# Substitutions in a minibinder designed against an acyl carrier protein

The target was an acyl carrier protein from Actinomycetes.

Target sequence: MEPKTLSRQEIRATVVSALLATKPDQQAGALVDDETAIGGAGLGISSLNMLQALVRIEDSLGIVFDDRTVADAALHSVGSVVDLVEHVLAEQRR

Starting minibinder: NNKKKPTKEEEEEMEELIEEIESLAEEIKEKLKKMKPTEESDIKYRMADRIERIPKYLDLEGLKILLEVAKELKKEVE

A model of the two together, with the target as the first chain:
Amino acid sequence: MEPKTLSRQEIRATVVSALLATKPDQQAGALVDDETAIGGAGLGISSLNMLQALVRIEDSLGIVFDDRTVADAALHSVGSVVDLVEHVLAEQRR
Amino acid sequence: NNKKKPTKEEEEEMEELIEEIESLAEEIKEKLKKMKPTEESDIKYRMADRIERIPKYLDLEGLKILLEVAKELKKEVE
């Protein structure tokens, strides 16, 4: 299948799935949107969970996050992770 | 973000943290190579590989956080 442009909503679904996969006890009941916090105020994702989620996103979308970008990223919210993925996908299509 | 210039003492601490983080990441990777390959062990190997590569981009606070992350991953492998 020829790759097609993913919508932000499709990217967010992938991101959320990867984040929740790092926490097997997570209940799926609350709406998750761009403003949902990653850490304890929201999804409760630890730094270790985030590293795992990034690997899962790389596998799901066939992308590779740059190490400097990972080190510099302020991944406070679901939207910030989606922004990162959109940036990387845009670079691949150049 | 707003990086201040580290003192000599802070630079020495950062160097020690980098060495410790890299040593832990290497240990985790060696342990995982000896285990039966699974999806979970592959993910953990790639996590450790990134942990080994990113310390050079971090300030002192980031290095302290990454060290704790590396220790947590080691516990998961053991």

All structures were modeled rather than measured, so every effect on binding is a prediction drawn from them.

1. With I43Y/R50Q/L73F, predicted affinity was far lower than for the starting design, which remained the running best. In the binder's second helix, R50 had formed salt bridges with target E58 and D67 and a hydrogen bond to the F65 backbone; the shorter, neutral glutamine kept none of these. Y43 lost isoleucine's contact with target Q52, while F73 still met target L48. Lost charge pairing was a plausible cause, though not an isolated one.

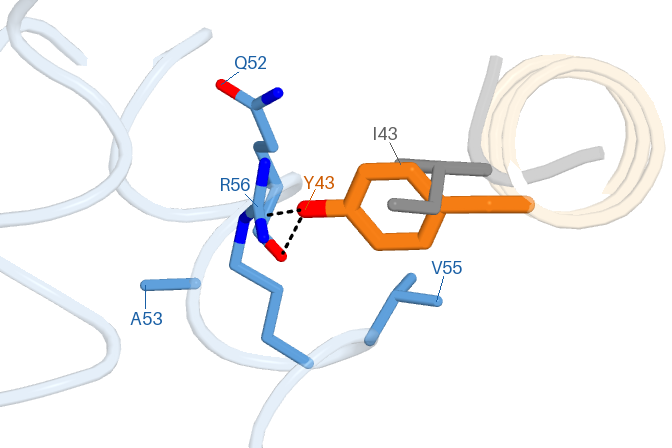
I43Y beside target Q52, V55 and R56, with the old side chain gray, the new one orange and target residues blue. These views use one predicted model apiece and draw its polar contacts as dashes; some don't hold up in repeat predictions, and the text doesn't count them.

2. E11L/E26K left predicted affinity about the same and was not kept. Both positions lay in the binder's first helix and made no lasting contact with the target before or after, which probably explained the tolerance.

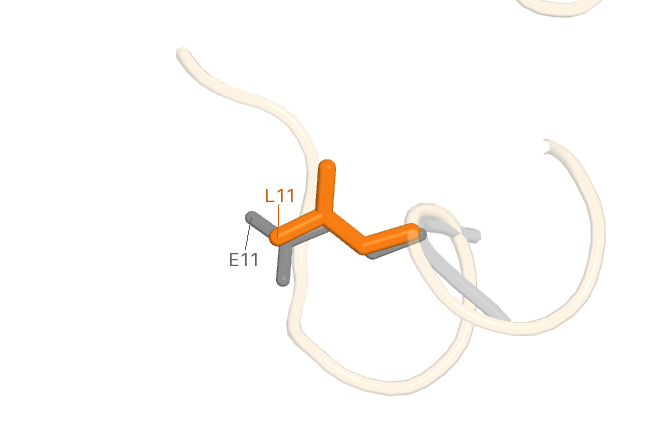
E11L, with no target residue near enough to draw.

3. E40W/G62K was predicted to bind better and became the running best. In the binder's third helix, lysine supplied a hydrogen bond to the backbone of target A71 that glycine had not made. W40 gave up a salt bridge with target R56 and found no stable replacement. The new bond may have helped, but the substitutions were not tested separately.

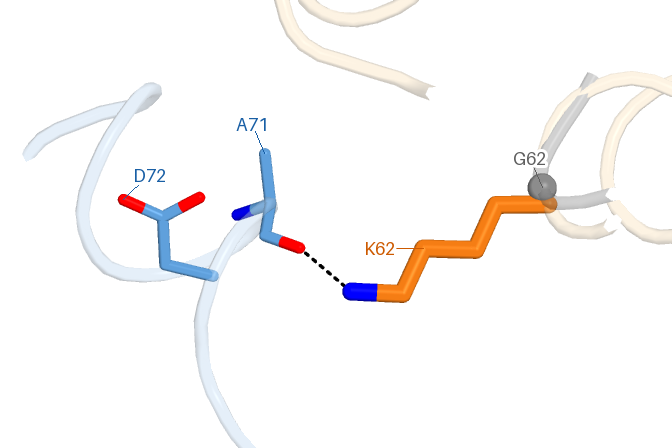
G62K beside target A71 and D72.

4. R50K/K62E/V69A lowered predicted affinity and was discarded. K50 still paired with target E58 but lost D67 and the F65 backbone, suggesting that a single amine could not replace arginine's branched, multiply bonding tip. E62 exchanged the A71 hydrogen bond for contact with target L75, and A69 kept target L48 but lost S47.

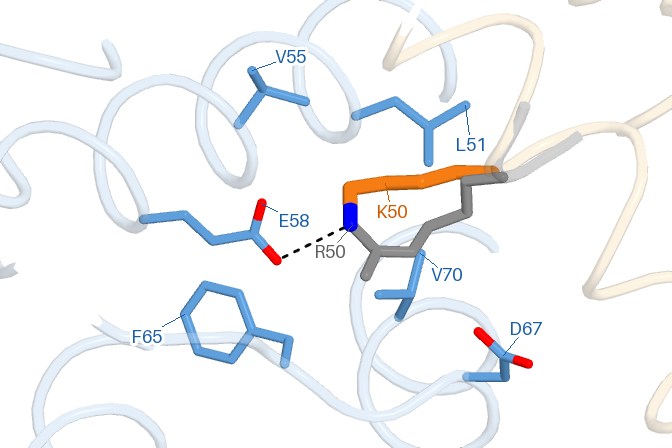
R50K among target L51, V55, E58, F65, D67 and V70.

5. Y57A/E72D was predicted to bind far worse, and the running best stood. The binder's Y57 had rested against target D67, R68 and A71, whereas alanine only grazed A71. Position 72 was marginal to target L48 with either acid, so losing the broad aromatic surface seemed the likelier cause.

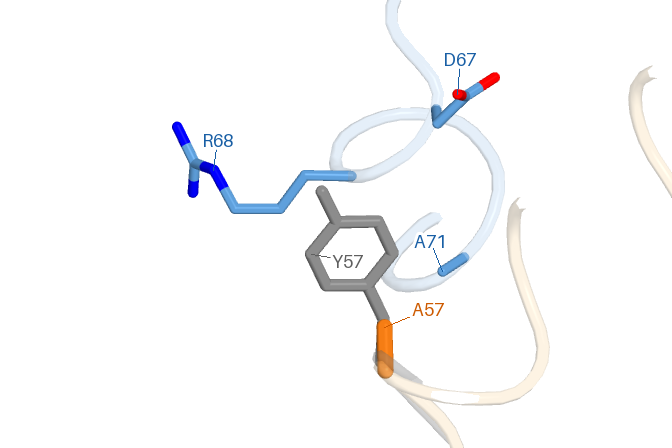
Y57A beside target D67, R68 and A71.

6. Predicted affinity fell with M47Q/K62A/L73Q, which was set aside. Q47 retained methionine's contacts with target L48, L51 and Q52 and added a hydrogen bond to the L48 backbone, and Q73 still met L48. However, both put polar amides against a greasy patch, where shedding water may have been costly. A62 also lost the bond to target A71.

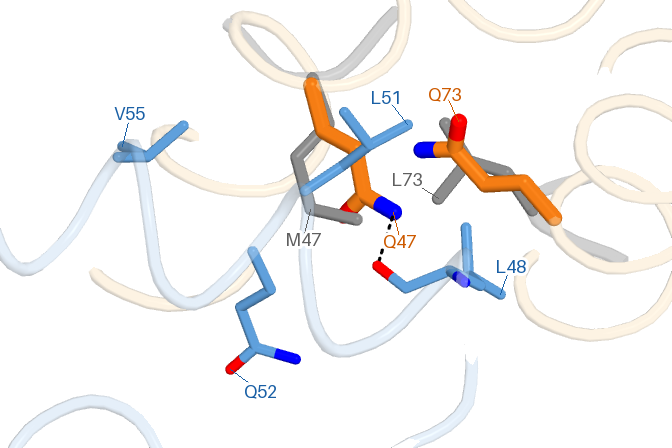
M47Q and L73Q around target L48, L51, Q52 and V55.

7. E39V/R46E/L73F gave far lower predicted affinity and was dropped. R46, in the binder's second helix, had formed salt bridges with target E58 and D59. Glutamate kept contact with target V55 but placed a negative charge beside both acids, probably turning attraction into repulsion. V39 lost only a faint contact with target R56, and F73 stayed against L48.

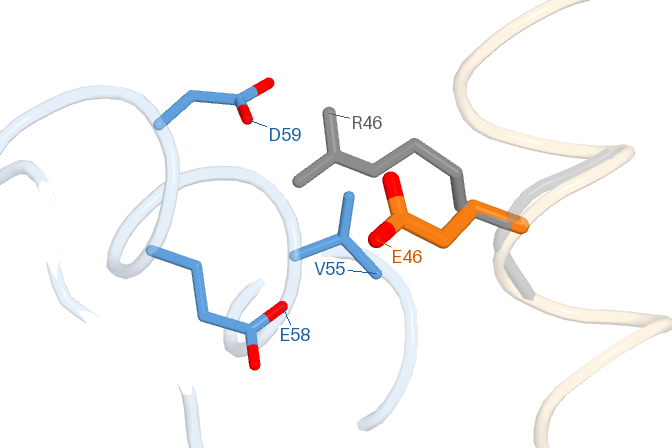
R46E beside target V55, E58 and D59.

8. N1S/I54L/V69A raised predicted affinity and became the running best. At the binder's position 54, isoleucine had met only target D67, while leucine also reached V70 and A71. Its branch lies farther from the backbone, which may have suited this small nonpolar patch, although the substitution was not isolated. A69 kept target L48 without S47, and position 1 remained outside the interface.

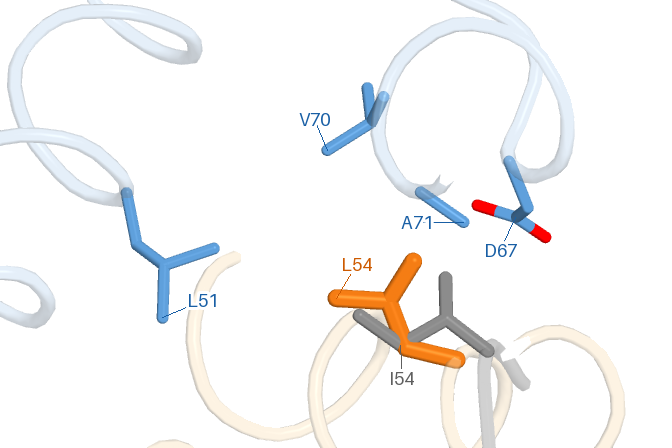
I54L among target L51, D67, V70 and A71.

9. M47N/R53Q/L54M was predicted to bind worse and was not retained. The short, polar N47 held on to target L51 but lost L48 and Q52. Q53 gave up the salt bridge with target D67, and M54 lost D67 while keeping V70 and A71. Contact thinned at each position, leaving the responsibility unclear.

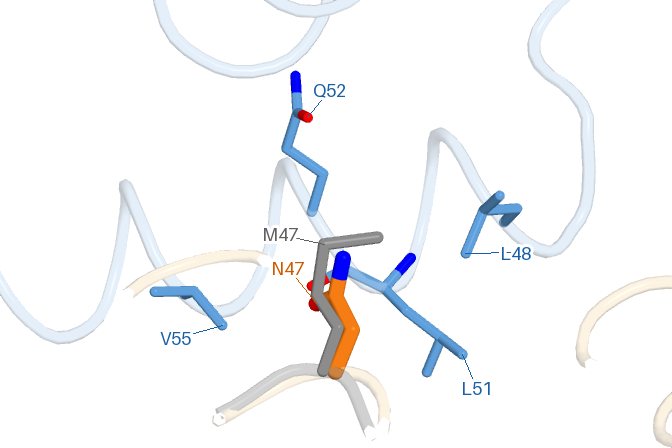
M47N beside target L48, L51, Q52 and V55.

10. For R50Q/R53A, predicted affinity was lower, so the running best was unchanged. Q50 kept only target L51, losing V70, both salt bridges and the F65 backbone bond. A53 still touched target D67 but could not pair with its charge. That aspartate thus lost both arginine partners, while the binder's M47 slipped off target L51.

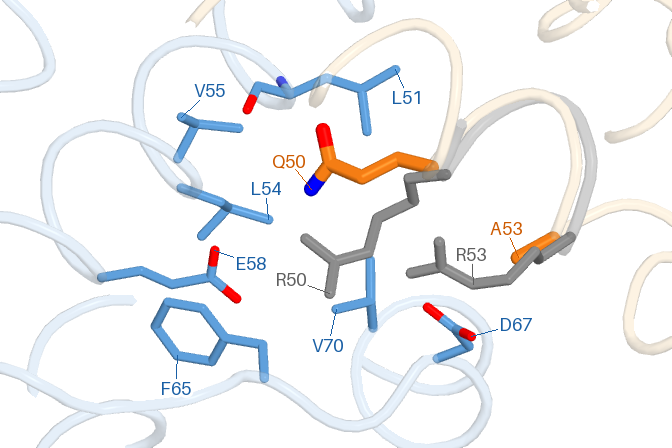
R50Q and R53A near target L51, V55, E58, F65, D67 and V70.

11. I43V/A69G/L73F reduced predicted affinity and was discarded. V43 still met target Q52 and V55, and F73 still met L48, but G69 scarcely reached L48. Glycine removes a methyl group and tends to loosen helices, either of which could have mattered; the small contact changes did not settle the cause.

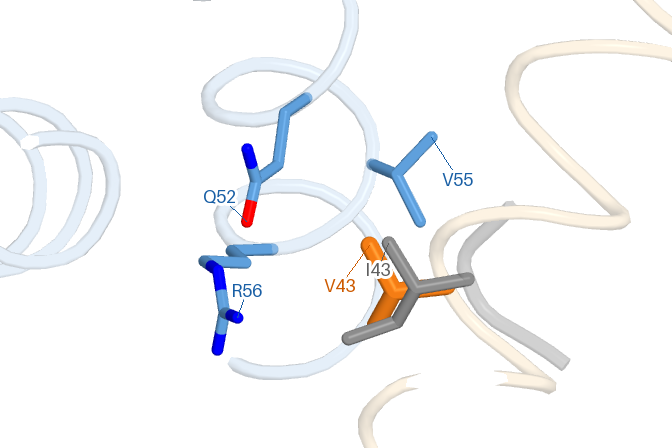
I43V beside target Q52, V55 and R56.

12. K44R/E76Q made no appreciable difference to predicted affinity and was not carried forward. Before and after, the binder's position 44 only brushed target Q52, and position 76 only brushed L48. Such peripheral sites apparently tolerated modest changes.

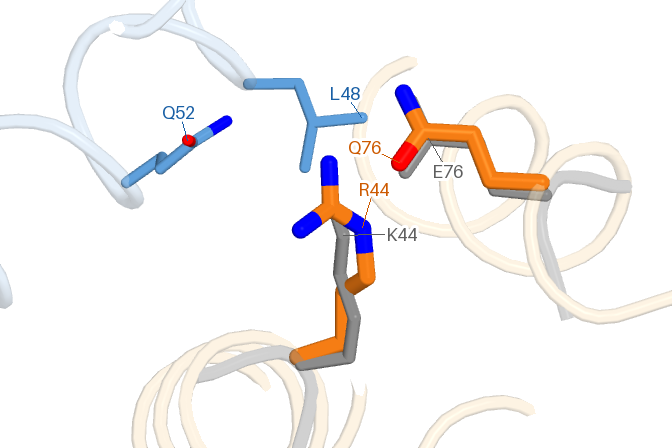
K44R and E76Q near target L48 and Q52.

13. R53A/E72D was predicted to bind about as well as the running best, which stayed. A53 lost the salt bridge with target D67, and the shorter D72 drew back from target L48. Both interactions therefore appeared dispensable, pointing to R50Q as the main liability in round 10 and Y57A in round 5.

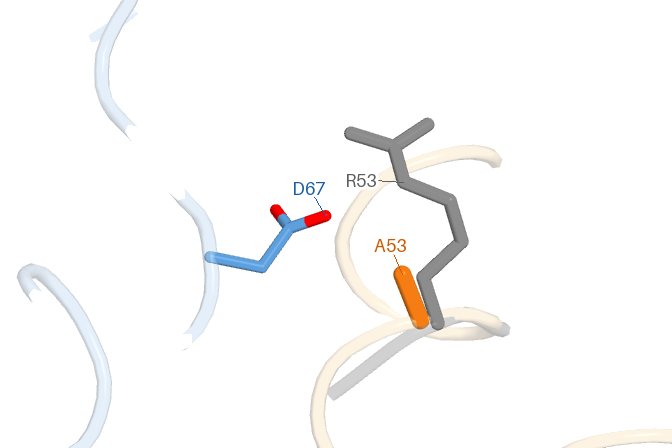
R53A beside target D67.

14. Predicted affinity was essentially unchanged by I43M/L54R/E72A, which was not adopted. R54 lost target A71 but kept V70 and formed a salt bridge with D67. M43 preserved its contacts, and A72 withdrew from target L48. Elsewhere, the binder's K44 and K62 gained hydrogen bonds, while R46 lost target V55 and E58, and R50 lost the F65 bond. Gains and losses may have balanced.

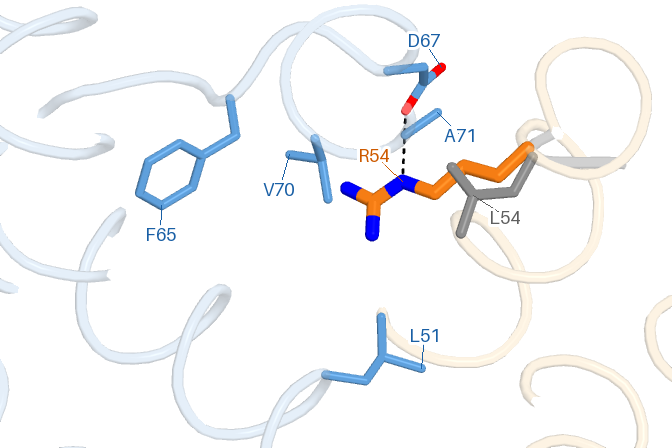
L54R among target L51, F65, D67, V70 and A71.

15. L54N/L58Q was predicted to bind far worse and was dropped. N54 lost target V70 and A71 and only skimmed D67 and L51. Q58, in the binder loop after the second helix, nearly let go of target A71, and R50 lost V70. This patch seemed to need hydrocarbon cover, which leucine or arginine's long stem could supply but these amides could not.

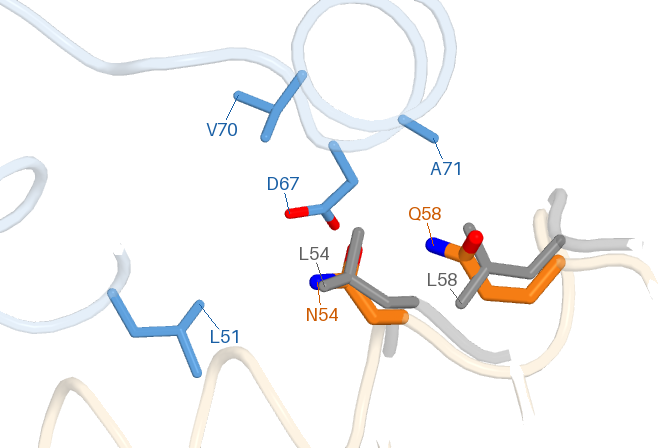
L54N and L58Q near target L51, D67, V70 and A71.

16. With R46F/A69I, predicted affinity was lower, and the running best held. F46 remained against target V55 but could not form salt bridges with E58 and D59. I69 added contact with target S47, which apparently did not compensate.

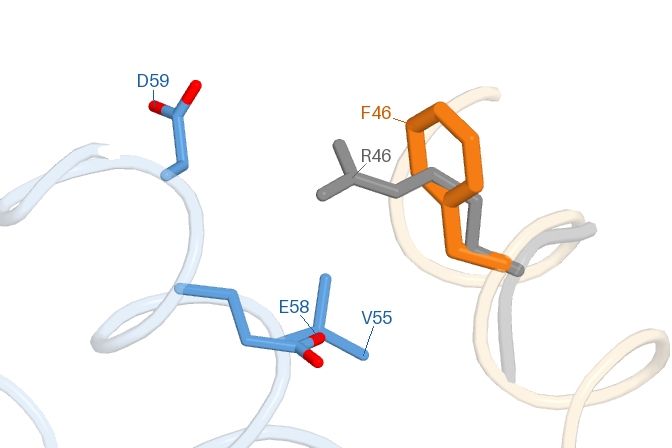
R46F beside target V55, E58 and D59.

17. R46H/M47A/K62N lowered predicted affinity and was set aside. Histidine, shorter than arginine and mostly neutral, kept target V55 but paired with neither acid. A47 lost target L48 and only grazed L51, Q52 and V55, while N62 lost the A71 bond. The design fell back despite new polar contacts from the binder's E39 and E76.

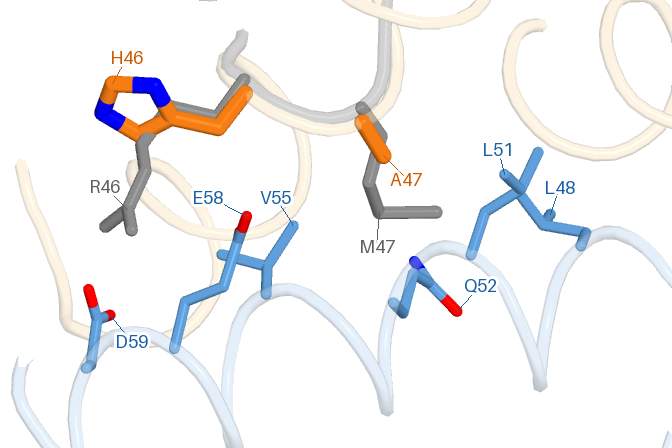
M47A and R46H near target L48, L51, Q52, V55, E58 and D59.

18. Predicted affinity was far lower for R46M/R53Q/A69V, which was not kept. M46 preserved contact with target V55 but not the salt bridges, again suggesting that hydrocarbon alone was insufficient there. Q53 lost its pairing with target D67 and the binder's R50 lost V70, although V69 regained target S47.

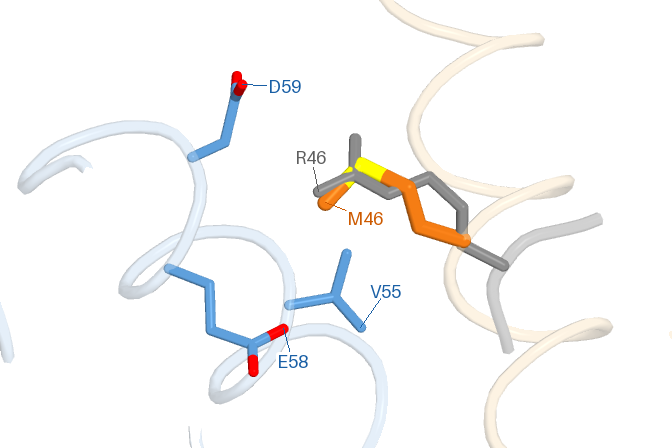
R46M beside target V55, E58 and D59.

19. R53T/Y57H/A69E was predicted to bind worse and was discarded. The smaller ring of H57 kept target D67 but lost R68 and A71, consistent with a need for tyrosine's reach. T53 replaced the D67 salt bridge with a hydrogen bond, and E69 traded nonpolar contact with target L48 for a hydrogen bond to S47.

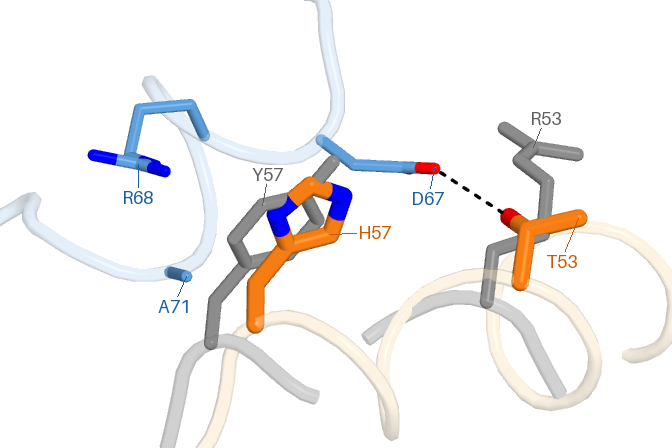
Y57H and R53T beside target D67, R68 and A71.

The best design overall came from round 8 and carried N1S/E40W/I54L/G62K/V69A. It was predicted to bind far better than the starting design, with a confidently modeled interface.

Final minibinder: SNKKKPTKEEEEEMEELIEEIESLAEEIKEKLKKMKPTEWSDIKYRMADRIERLPKYLDLEKLKILLEAAKELKKEVE

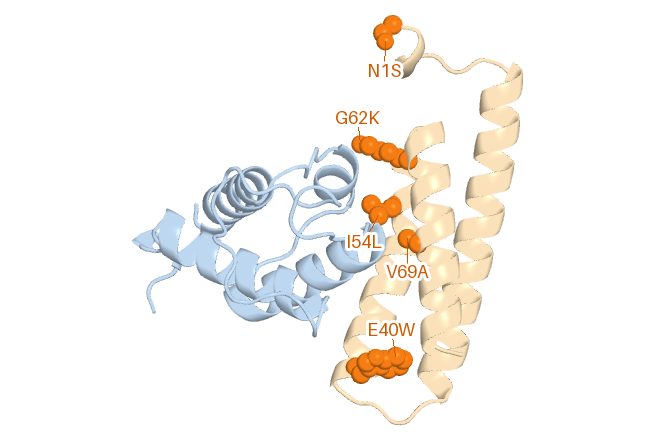
The final complex, with the target pale blue, the binder pale orange and side chains differing from the start as orange spheres.

For this target, the predictions favored nonpolar cover combined with well-placed positive charge, mostly from the binder's second helix. Arginine was preferred at binder position 46, facing target E58 and D59, and at 50, spanning E58, D67 and the F65 backbone. The binder's I43, M47, I51, A69 and L73 supplied hydrophobic side chains to the surface formed by target L48, L51, Q52 and V55. Around target D67 to A71, the models favored tyrosine at binder position 57, leucine at 54 and 58, and lysine at 62 for a backbone hydrogen bond. Binder positions 11, 26, 44, 53, 72 and 76 tolerated the changes tried in otherwise neutral rounds.

Most of these preferences were inferred from combined substitutions. With that caution, the predictions argued against removing either key arginine, placing an acid at binder position 46, shrinking Y57, or putting small or amide side chains at 47 and 54. They also disfavored trading hydrophobic cover of target L48 for an extra hydrogen bond.